Designing a minibinder for a Bacteroidales nucleotidyltransferase domain-containing protein

This site poses a problem of mixed chemistry. Aromatic side chains, which favor burial against nonpolar partners, lie among acidic and basic ones, which need water or a polar partner. A binder has to cover the first kind without stranding the second. The target is a nucleotidyltransferase domain-containing protein from Bacteroidales, and the binder has 77 residues.

Target sequence: MDRRTLTRDEALELVRKYKRVISARFDVEPKVMMFGSYSKGYANPDSDIDVAVIVPTYGDSKFEISKKLWRDVREVSFLIEPVLMAEDRQSPLYHDVMRTGVAV

Starting binder: SLEELIAEAPEELQPFYRKMLRILDRIENRGEDDEEDDEDVREKLMILRWMIAEYEKEHPEIAAIFKARVSRLLAAQ

The target offers aromatic surface at F63 and W70, on a helix, and at F78, in a loop. Its K62, K67, R71 and R74 bring positive charge, while D46, D48, D50 and E81 form an acidic group. The binder meets this surface with its second and third helices.

All structures and binding effects here come from computation, and none from experiment. Each round makes mutations in the reference, meaning the best binder so far, and is judged against it.

Round 1. K19A and F66L together give a better predicted binder. The binder's K19 reaches across the target's W70 and F78, forms salt bridges with D48 and E81, and hydrogen bonds to the L79 backbone. Alanine keeps only the F78 contact, but the binder's R22 gains a hydrogen bond to the F78 backbone, and its E43 and I47 gain contacts with the target helix. The smaller residue may let the binder settle closer, although position 66, away from the interface, could also contribute. This design becomes the reference.

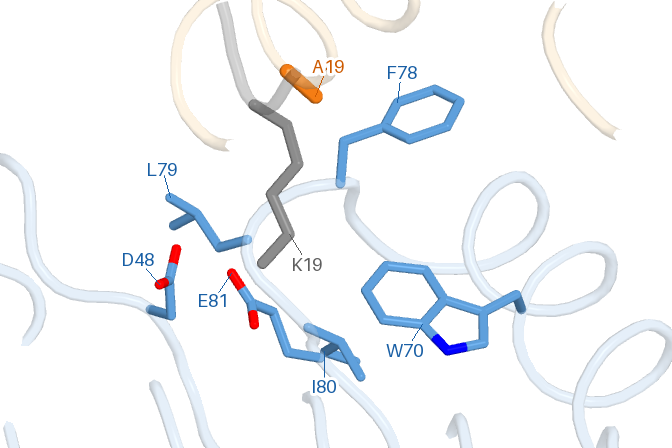
K19A beside the target's D48, W70, F78 and E81, with the old side chain gray, the new one orange and target residues blue. Only one of the repeated predictions is pictured each time, with dashes for its possible hydrogen bonds; the text counts only contacts that most of the models share.

Round 2. With R26Y and E43K, predicted affinity falls sharply. The binder's R26 pairs with the target's D48 and E81, and its E43 pairs with K62 while lying against F63. Neither replacement holds a steady contact. Charge complementarity is lost at two places at once, so the cost cannot be divided between them. The reference stands.

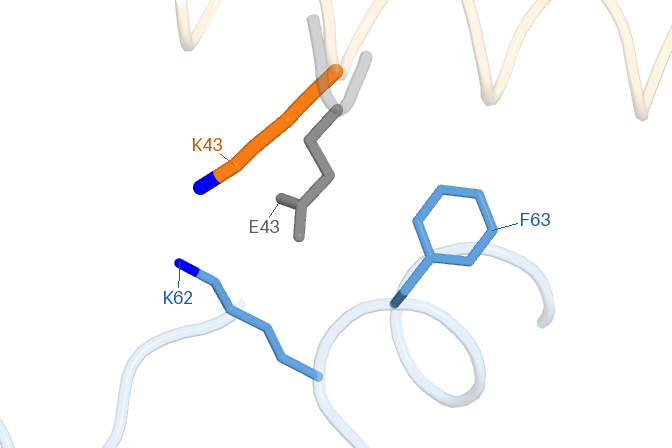
E43K with the target's K62 and F63.

Round 3. The combination of F16Y, I23R and E43K is predicted to bind much worse and is set aside. Y16 still rests on the target's F78. R23 looks well connected, adding salt bridges to the target's D48 and E81 and hydrogen bonds to the backbone of F78 and I80. However, K43 puts a positive charge beside the target's K62, and the binder's R22 and I47 lose contacts gained in round 1. Repulsion at 43 is a plausible cause, though crowding by R23 could also matter.

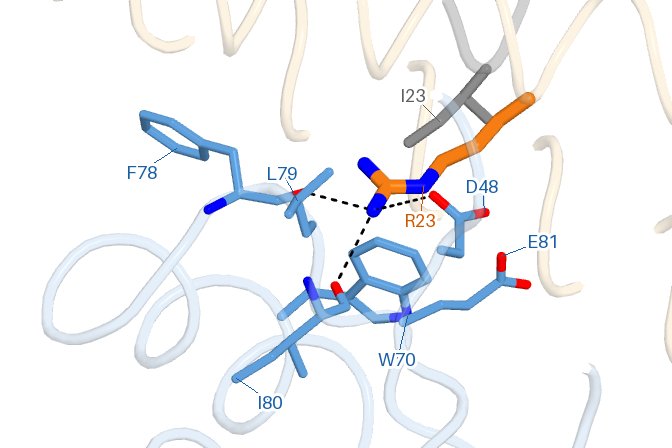
I23R among the target's D48, W70, F78, I80 and E81.

Round 4. E43D, M46E and L48M leave predicted binding essentially unchanged. The shorter D43 keeps contact with the target's F63 but loses the K62 salt bridge. E46 lies against F63 as methionine does, and M48 makes fuller contact with the target's W70. Either the salt bridge is worth little or a gain elsewhere offsets it. The reference stays.

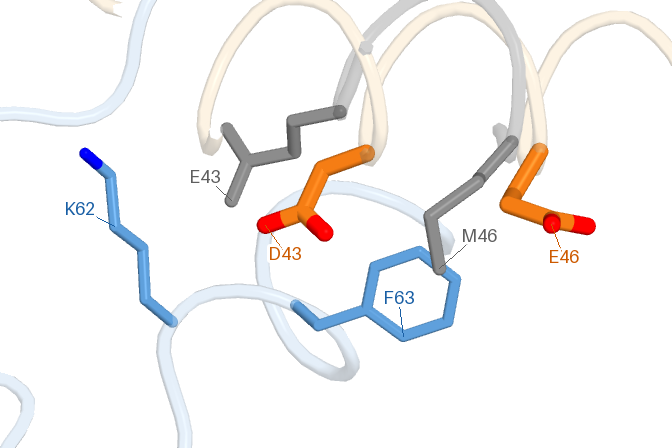
E43D and M46E next to the target's K62 and F63.

Round 5. After I23V, E43M and Y55R, the modelled interaction gets stronger. M43 gives up the salt bridge but lies along the target's K62, F63 and S66, where a flexible nonpolar chain can cover both the aromatic ring and the hydrocarbon part of the lysine. V23 draws back from the target's W70 and E81, and R55 trades a hydrogen bond to R74 for a faint contact with F78. The contacts point to M43, but the round does not isolate it. All three mutations enter the reference.

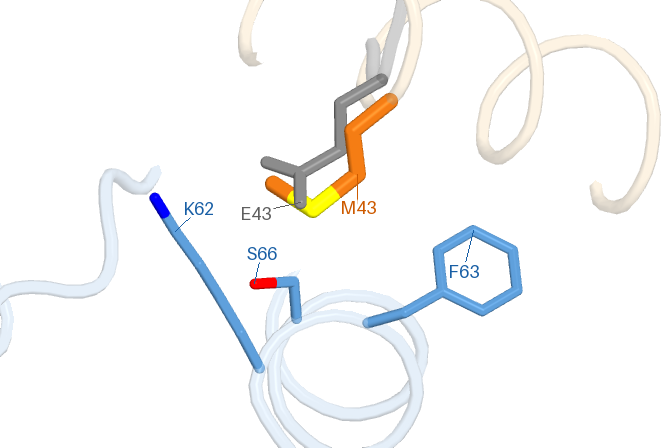
E43M against the target's K62, F63 and S66.

Round 6. R26Y, K44L and E54D make a far poorer predicted binder, which is dropped. In the reference, the binder's R26 pairs with the target's D48 and E81, K44 pairs with E81 and leans on W70, and E54 pairs with R71. The variant cannot be placed reliably on the target, so its contacts are unknown. Removing two positive charges that face the acidic group is a likely explanation.

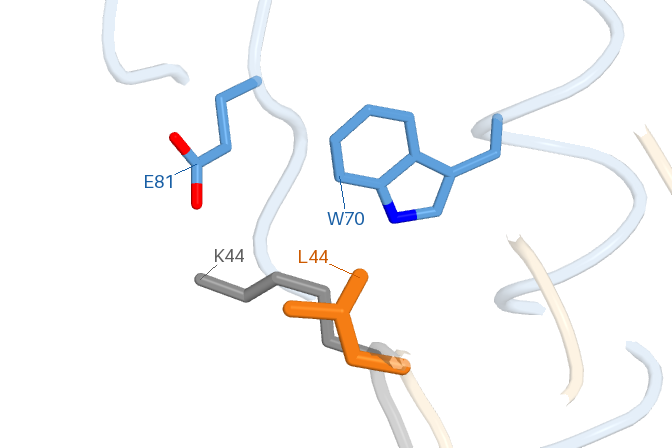
K44L with the target's W70 and E81.

Round 7. Predicted binding is weaker with M43I and I47L. The branched I43 touches only the target's K62, giving up F63 and S66. L47 has the same target neighbors as isoleucine (F63, S66, K67 and W70), though the binder's K44 shifts from W70 toward E81. Nonpolar character alone seems insufficient here, and reach or shape probably counts too. The reference keeps M43 and I47.

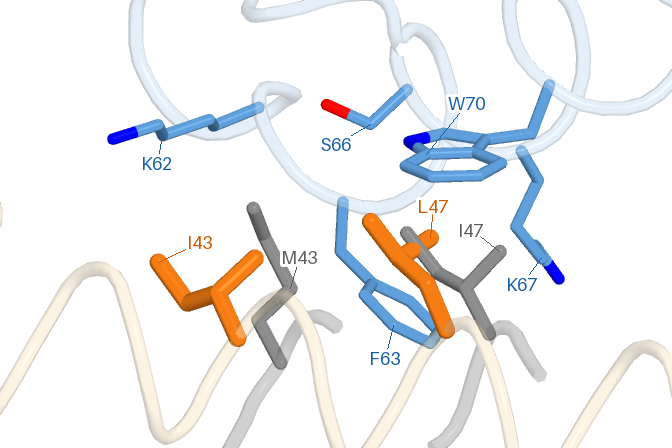
I47L and M43I along the target's K62, F63, S66, K67 and W70.

Round 8. P15A with E54G makes no appreciable difference to predicted affinity. Alanine touches the target's F78 as proline does, while glycine loses the salt bridge to R71. That pair may contribute little, as is common for charges that water can readily solvate. Neither mutation is kept.

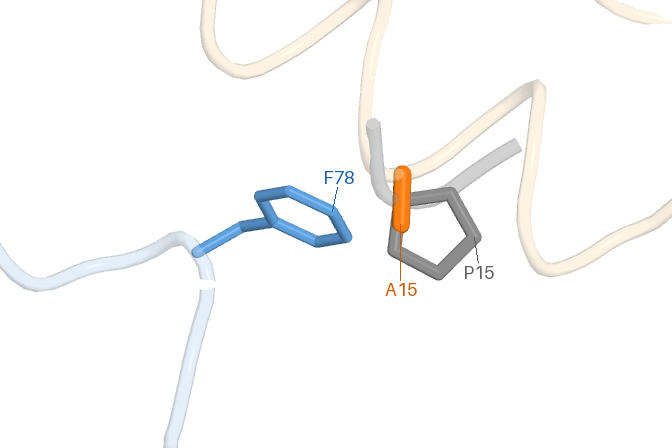
P15A beside the target's F78.

Round 9. A variant carrying R26K and M43E is predicted to bind about as well as the reference, which stays in place. K26 retains the salt bridges to the target's D48 and E81 and adds D50. E43 recovers its pairing with the target's K62 but loses S66. Both mutations may be neutral, or a gain at one position may cancel a loss at the other.

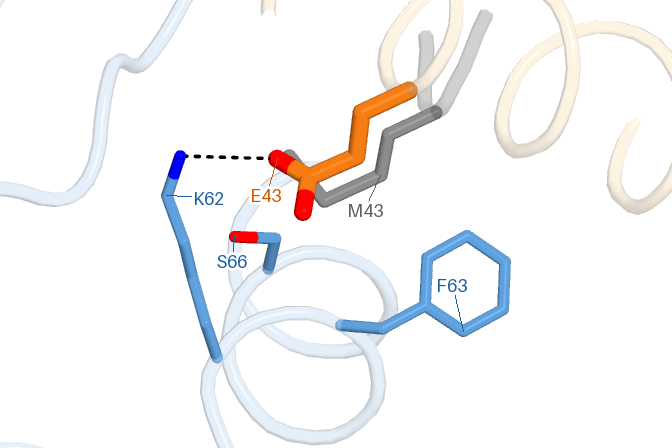
M43E with the target's K62, F63 and S66.

Round 10. Predicted affinity falls with F16L and E54R, and they are discarded. L16 still meets the target's F78, but without an aromatic ring. R54 replaces a salt bridge with a like charge next to the target's R71. Since simply losing that bridge is tolerated in round 8, the cost probably comes from repulsion, from the smaller side chain at 16, or from both.

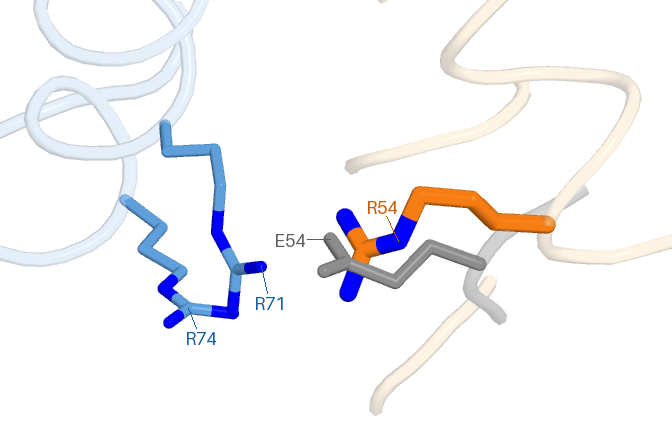
E54R near the target's R71 and R74.

Round 11. R26K and M46I yield stronger predicted binding. K26 now pairs with the target's D50 and E81, where arginine pairs with D48 and E81. I46 keeps the contact with the target's F63. Lysine's compact charged tip may suit the acidic group, or the stiffer isoleucine may fit the ring better. Round 9 also contains R26K, but with a different companion, so the credit remains shared. This is the new reference.

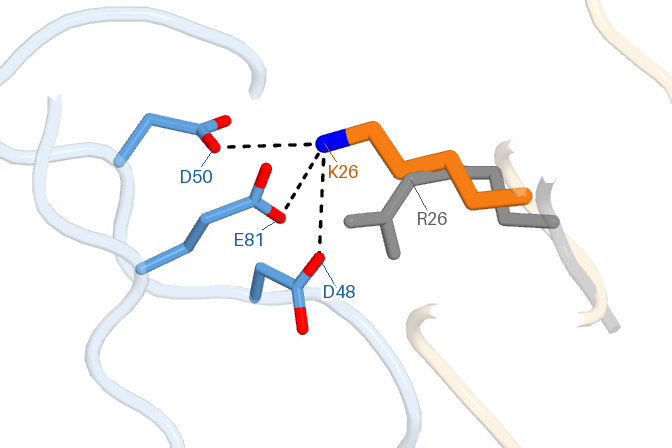
R26K facing the target's D48, D50 and E81.

Round 12. With D25N and E35P, the modelled interaction holds level. Binder position 25 has no steady target contact in either form. In the binder's loop, P35 keeps the contact with the target's L93 and removes a negative charge near D96, while the binder's R22 loses its salt bridge to D48. Relieving the repulsion brings no net benefit here, and the reference is retained.

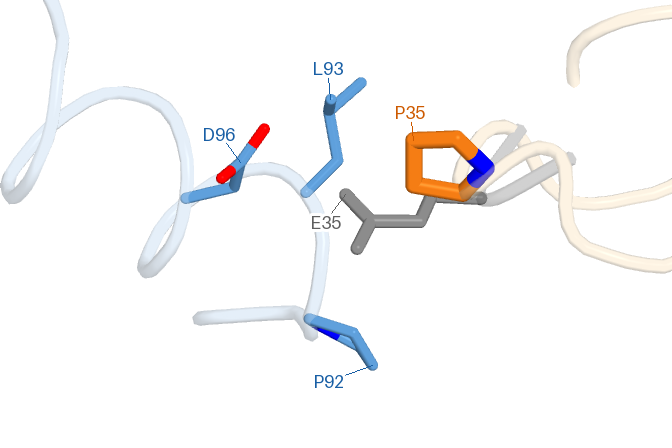
E35P near the target's P92, L93 and D96.

Round 13. Pairing P15A with E35P gives neither a better nor a poorer predicted binder. A15 sits more fully against the target's F78 than proline does, and P35 again touches L93 without the like charge beside D96. These apparent local gains seem too small to matter, so the reference is unchanged.

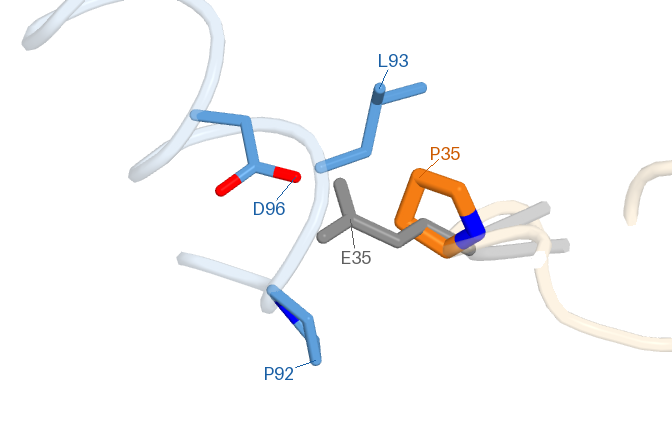
E35P with the target's L93 and D96 and neighboring P92.

Round 14. F16I and K26Y make predicted binding far weaker. I16 still touches the target's F78, but Y26 loses the salt bridges to D50 and E81 and finds no steady partner. Farther off, the binder's E35 leaves L93 and its M43 leaves S66. Every variant with tyrosine at 26 has suffered a large predicted loss. Each has other mutations too, but the pattern suggests that the acidic group needs a positive charge here. The reference keeps F16 and K26.

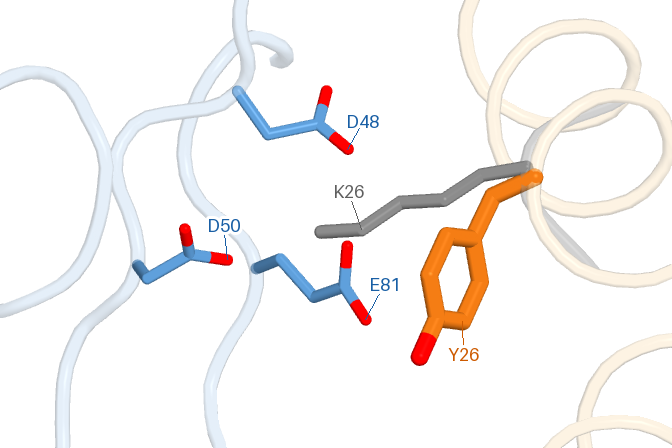
K26Y opposite the target's D48, D50 and E81.

Round 15. W50G and M51L leave predicted affinity about where it is. The binder's W50 lies across the target's K67 and R71, and glycine loses these contacts. L51 only grazes the target's W70 and R71, whereas methionine rests on W70. The contacts do not explain why so much can be removed at no evident cost. The mutations are not carried forward.

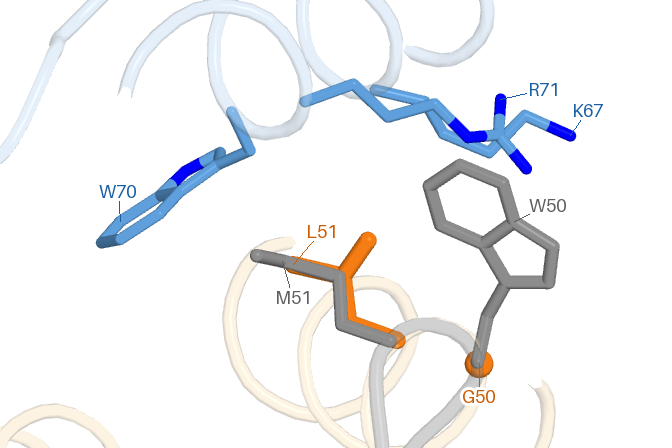
W50G and M51L with the target's K67, W70 and R71.

Round 16. Predicted binding is much the same with P15A, N29R and E35P. A15 meets the target's F78 and P35 meets L93, as in round 13. Binder position 29 makes no steady contact as either asparagine or arginine, so the added positive charge appears to have no partner. The reference remains.

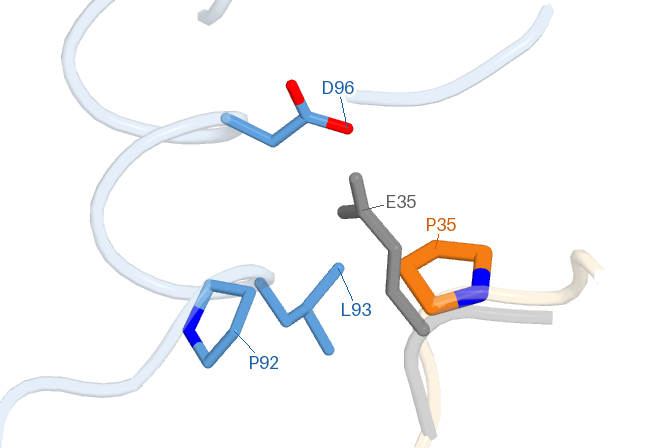
E35P in the vicinity of the target's P92, L93 and D96.

Round 17. M51D and R55H are predicted to make the design bind worse. D51 leaves the target's W70 and only brushes R74, and the binder's L48 also loses W70. H55 swaps a marginal contact with the target's F78 for one with R74. Because leucine at 51 is tolerated in round 15, the trouble may be a charge beside the tryptophan more than the loss of methionine, although H55 could share the blame. The reference stands.

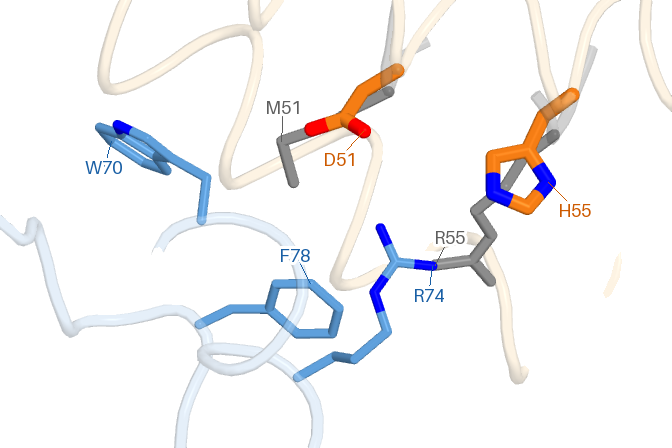
M51D and R55H near the target's W70, R74 and F78.

Round 18. The modelled interaction gets weaker with R22K, E54D and R55K, although each preserves charge. The binder's R22 pairs with the target's D48 and hydrogen bonds to the F78 backbone, while K22 merely touches D46. Neither D54 nor K55 holds a steady contact. Given round 8 and the faint contact at 55, position 22 is the likeliest cause, as arginine's broad guanidinium group can bridge partners that lysine cannot. None of these is adopted.

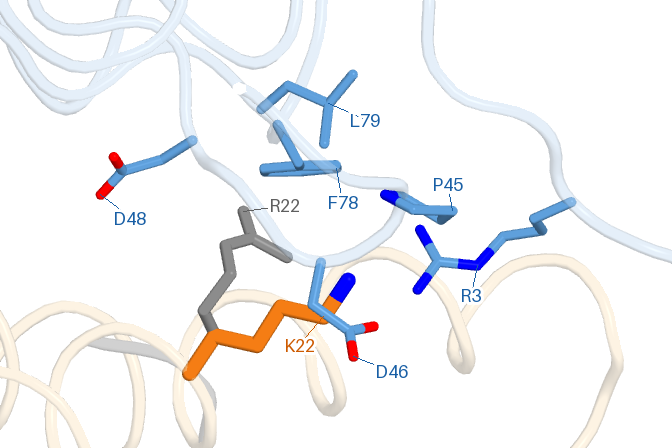
R22K among the target's R3, D46, D48 and F78.

Round 19. E35W and I47E bring a steep fall in predicted affinity. W35 spreads over the target's F35, L93 and D96 and hydrogen bonds to D96. E47 forms hydrogen bonds to the target's S66 and W70 but loses K67, and the binder's D40 and M43 both lose K62. Burying a carboxylate between the target's F63 and W70 probably costs more in lost hydration than the new bonds repay, though W35 may also shift the binder. The variant is dropped.

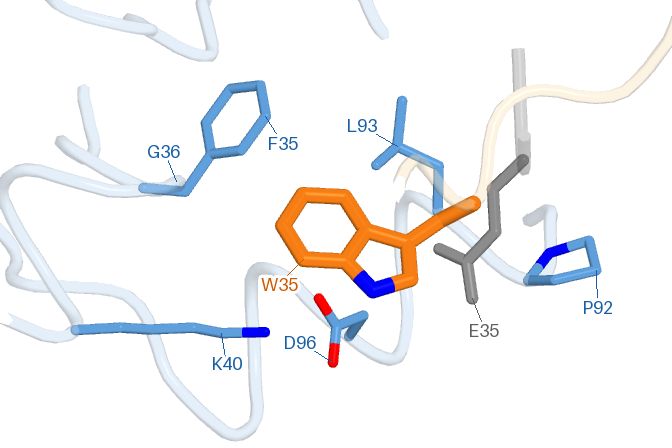
E35W with the target's F35, L93 and D96.

The best design is the reference from round 11, which carries K19A, I23V, R26K, E43M, M46I, Y55R and F66L. It is a far better predicted binder than the starting design, and its interface is modelled with confidence.

Final binder: SLEELIAEAPEELQPFYRAMLRVLDKIENRGEDDEEDDEDVRMKLIILRWMIAEREKEHPEIAAILKARVSRLLAAQ

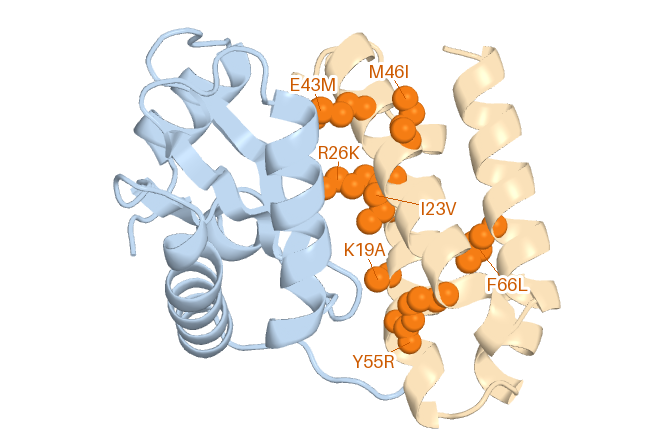
The whole final complex, with the target pale blue, the binder pale orange and side chains that differ from the start as orange spheres.

For this target, the predictions favor a nonpolar core flanked by well-placed positive charges. On the binder's third helix, I47 lies between the target's F63 and W70, with M43 and I46 covering F63 and L48 and M51 covering W70. On the second helix, F16 and a small residue at 19 meet the target's F78, and every variant replacing F16 has weaker predicted binding, always alongside other mutations. Toward the target's acidic group, the predictions favor lysine or arginine at binder position 26 and arginine at 22, with K44 also pairing with E81.

They disfavor tyrosine at binder position 26, a positive charge at 43 or 54 facing the target's K62 or R71, and an acid at 47 or 51 beside its W70. Binder positions 15, 25, 29 and 50 appear tolerant of the mutations tried, as does 35 of proline, and the salt bridge from 54 seems dispensable. Since all these mutations come in combinations, the preferences are inferences, best supported where a pattern recurs across rounds.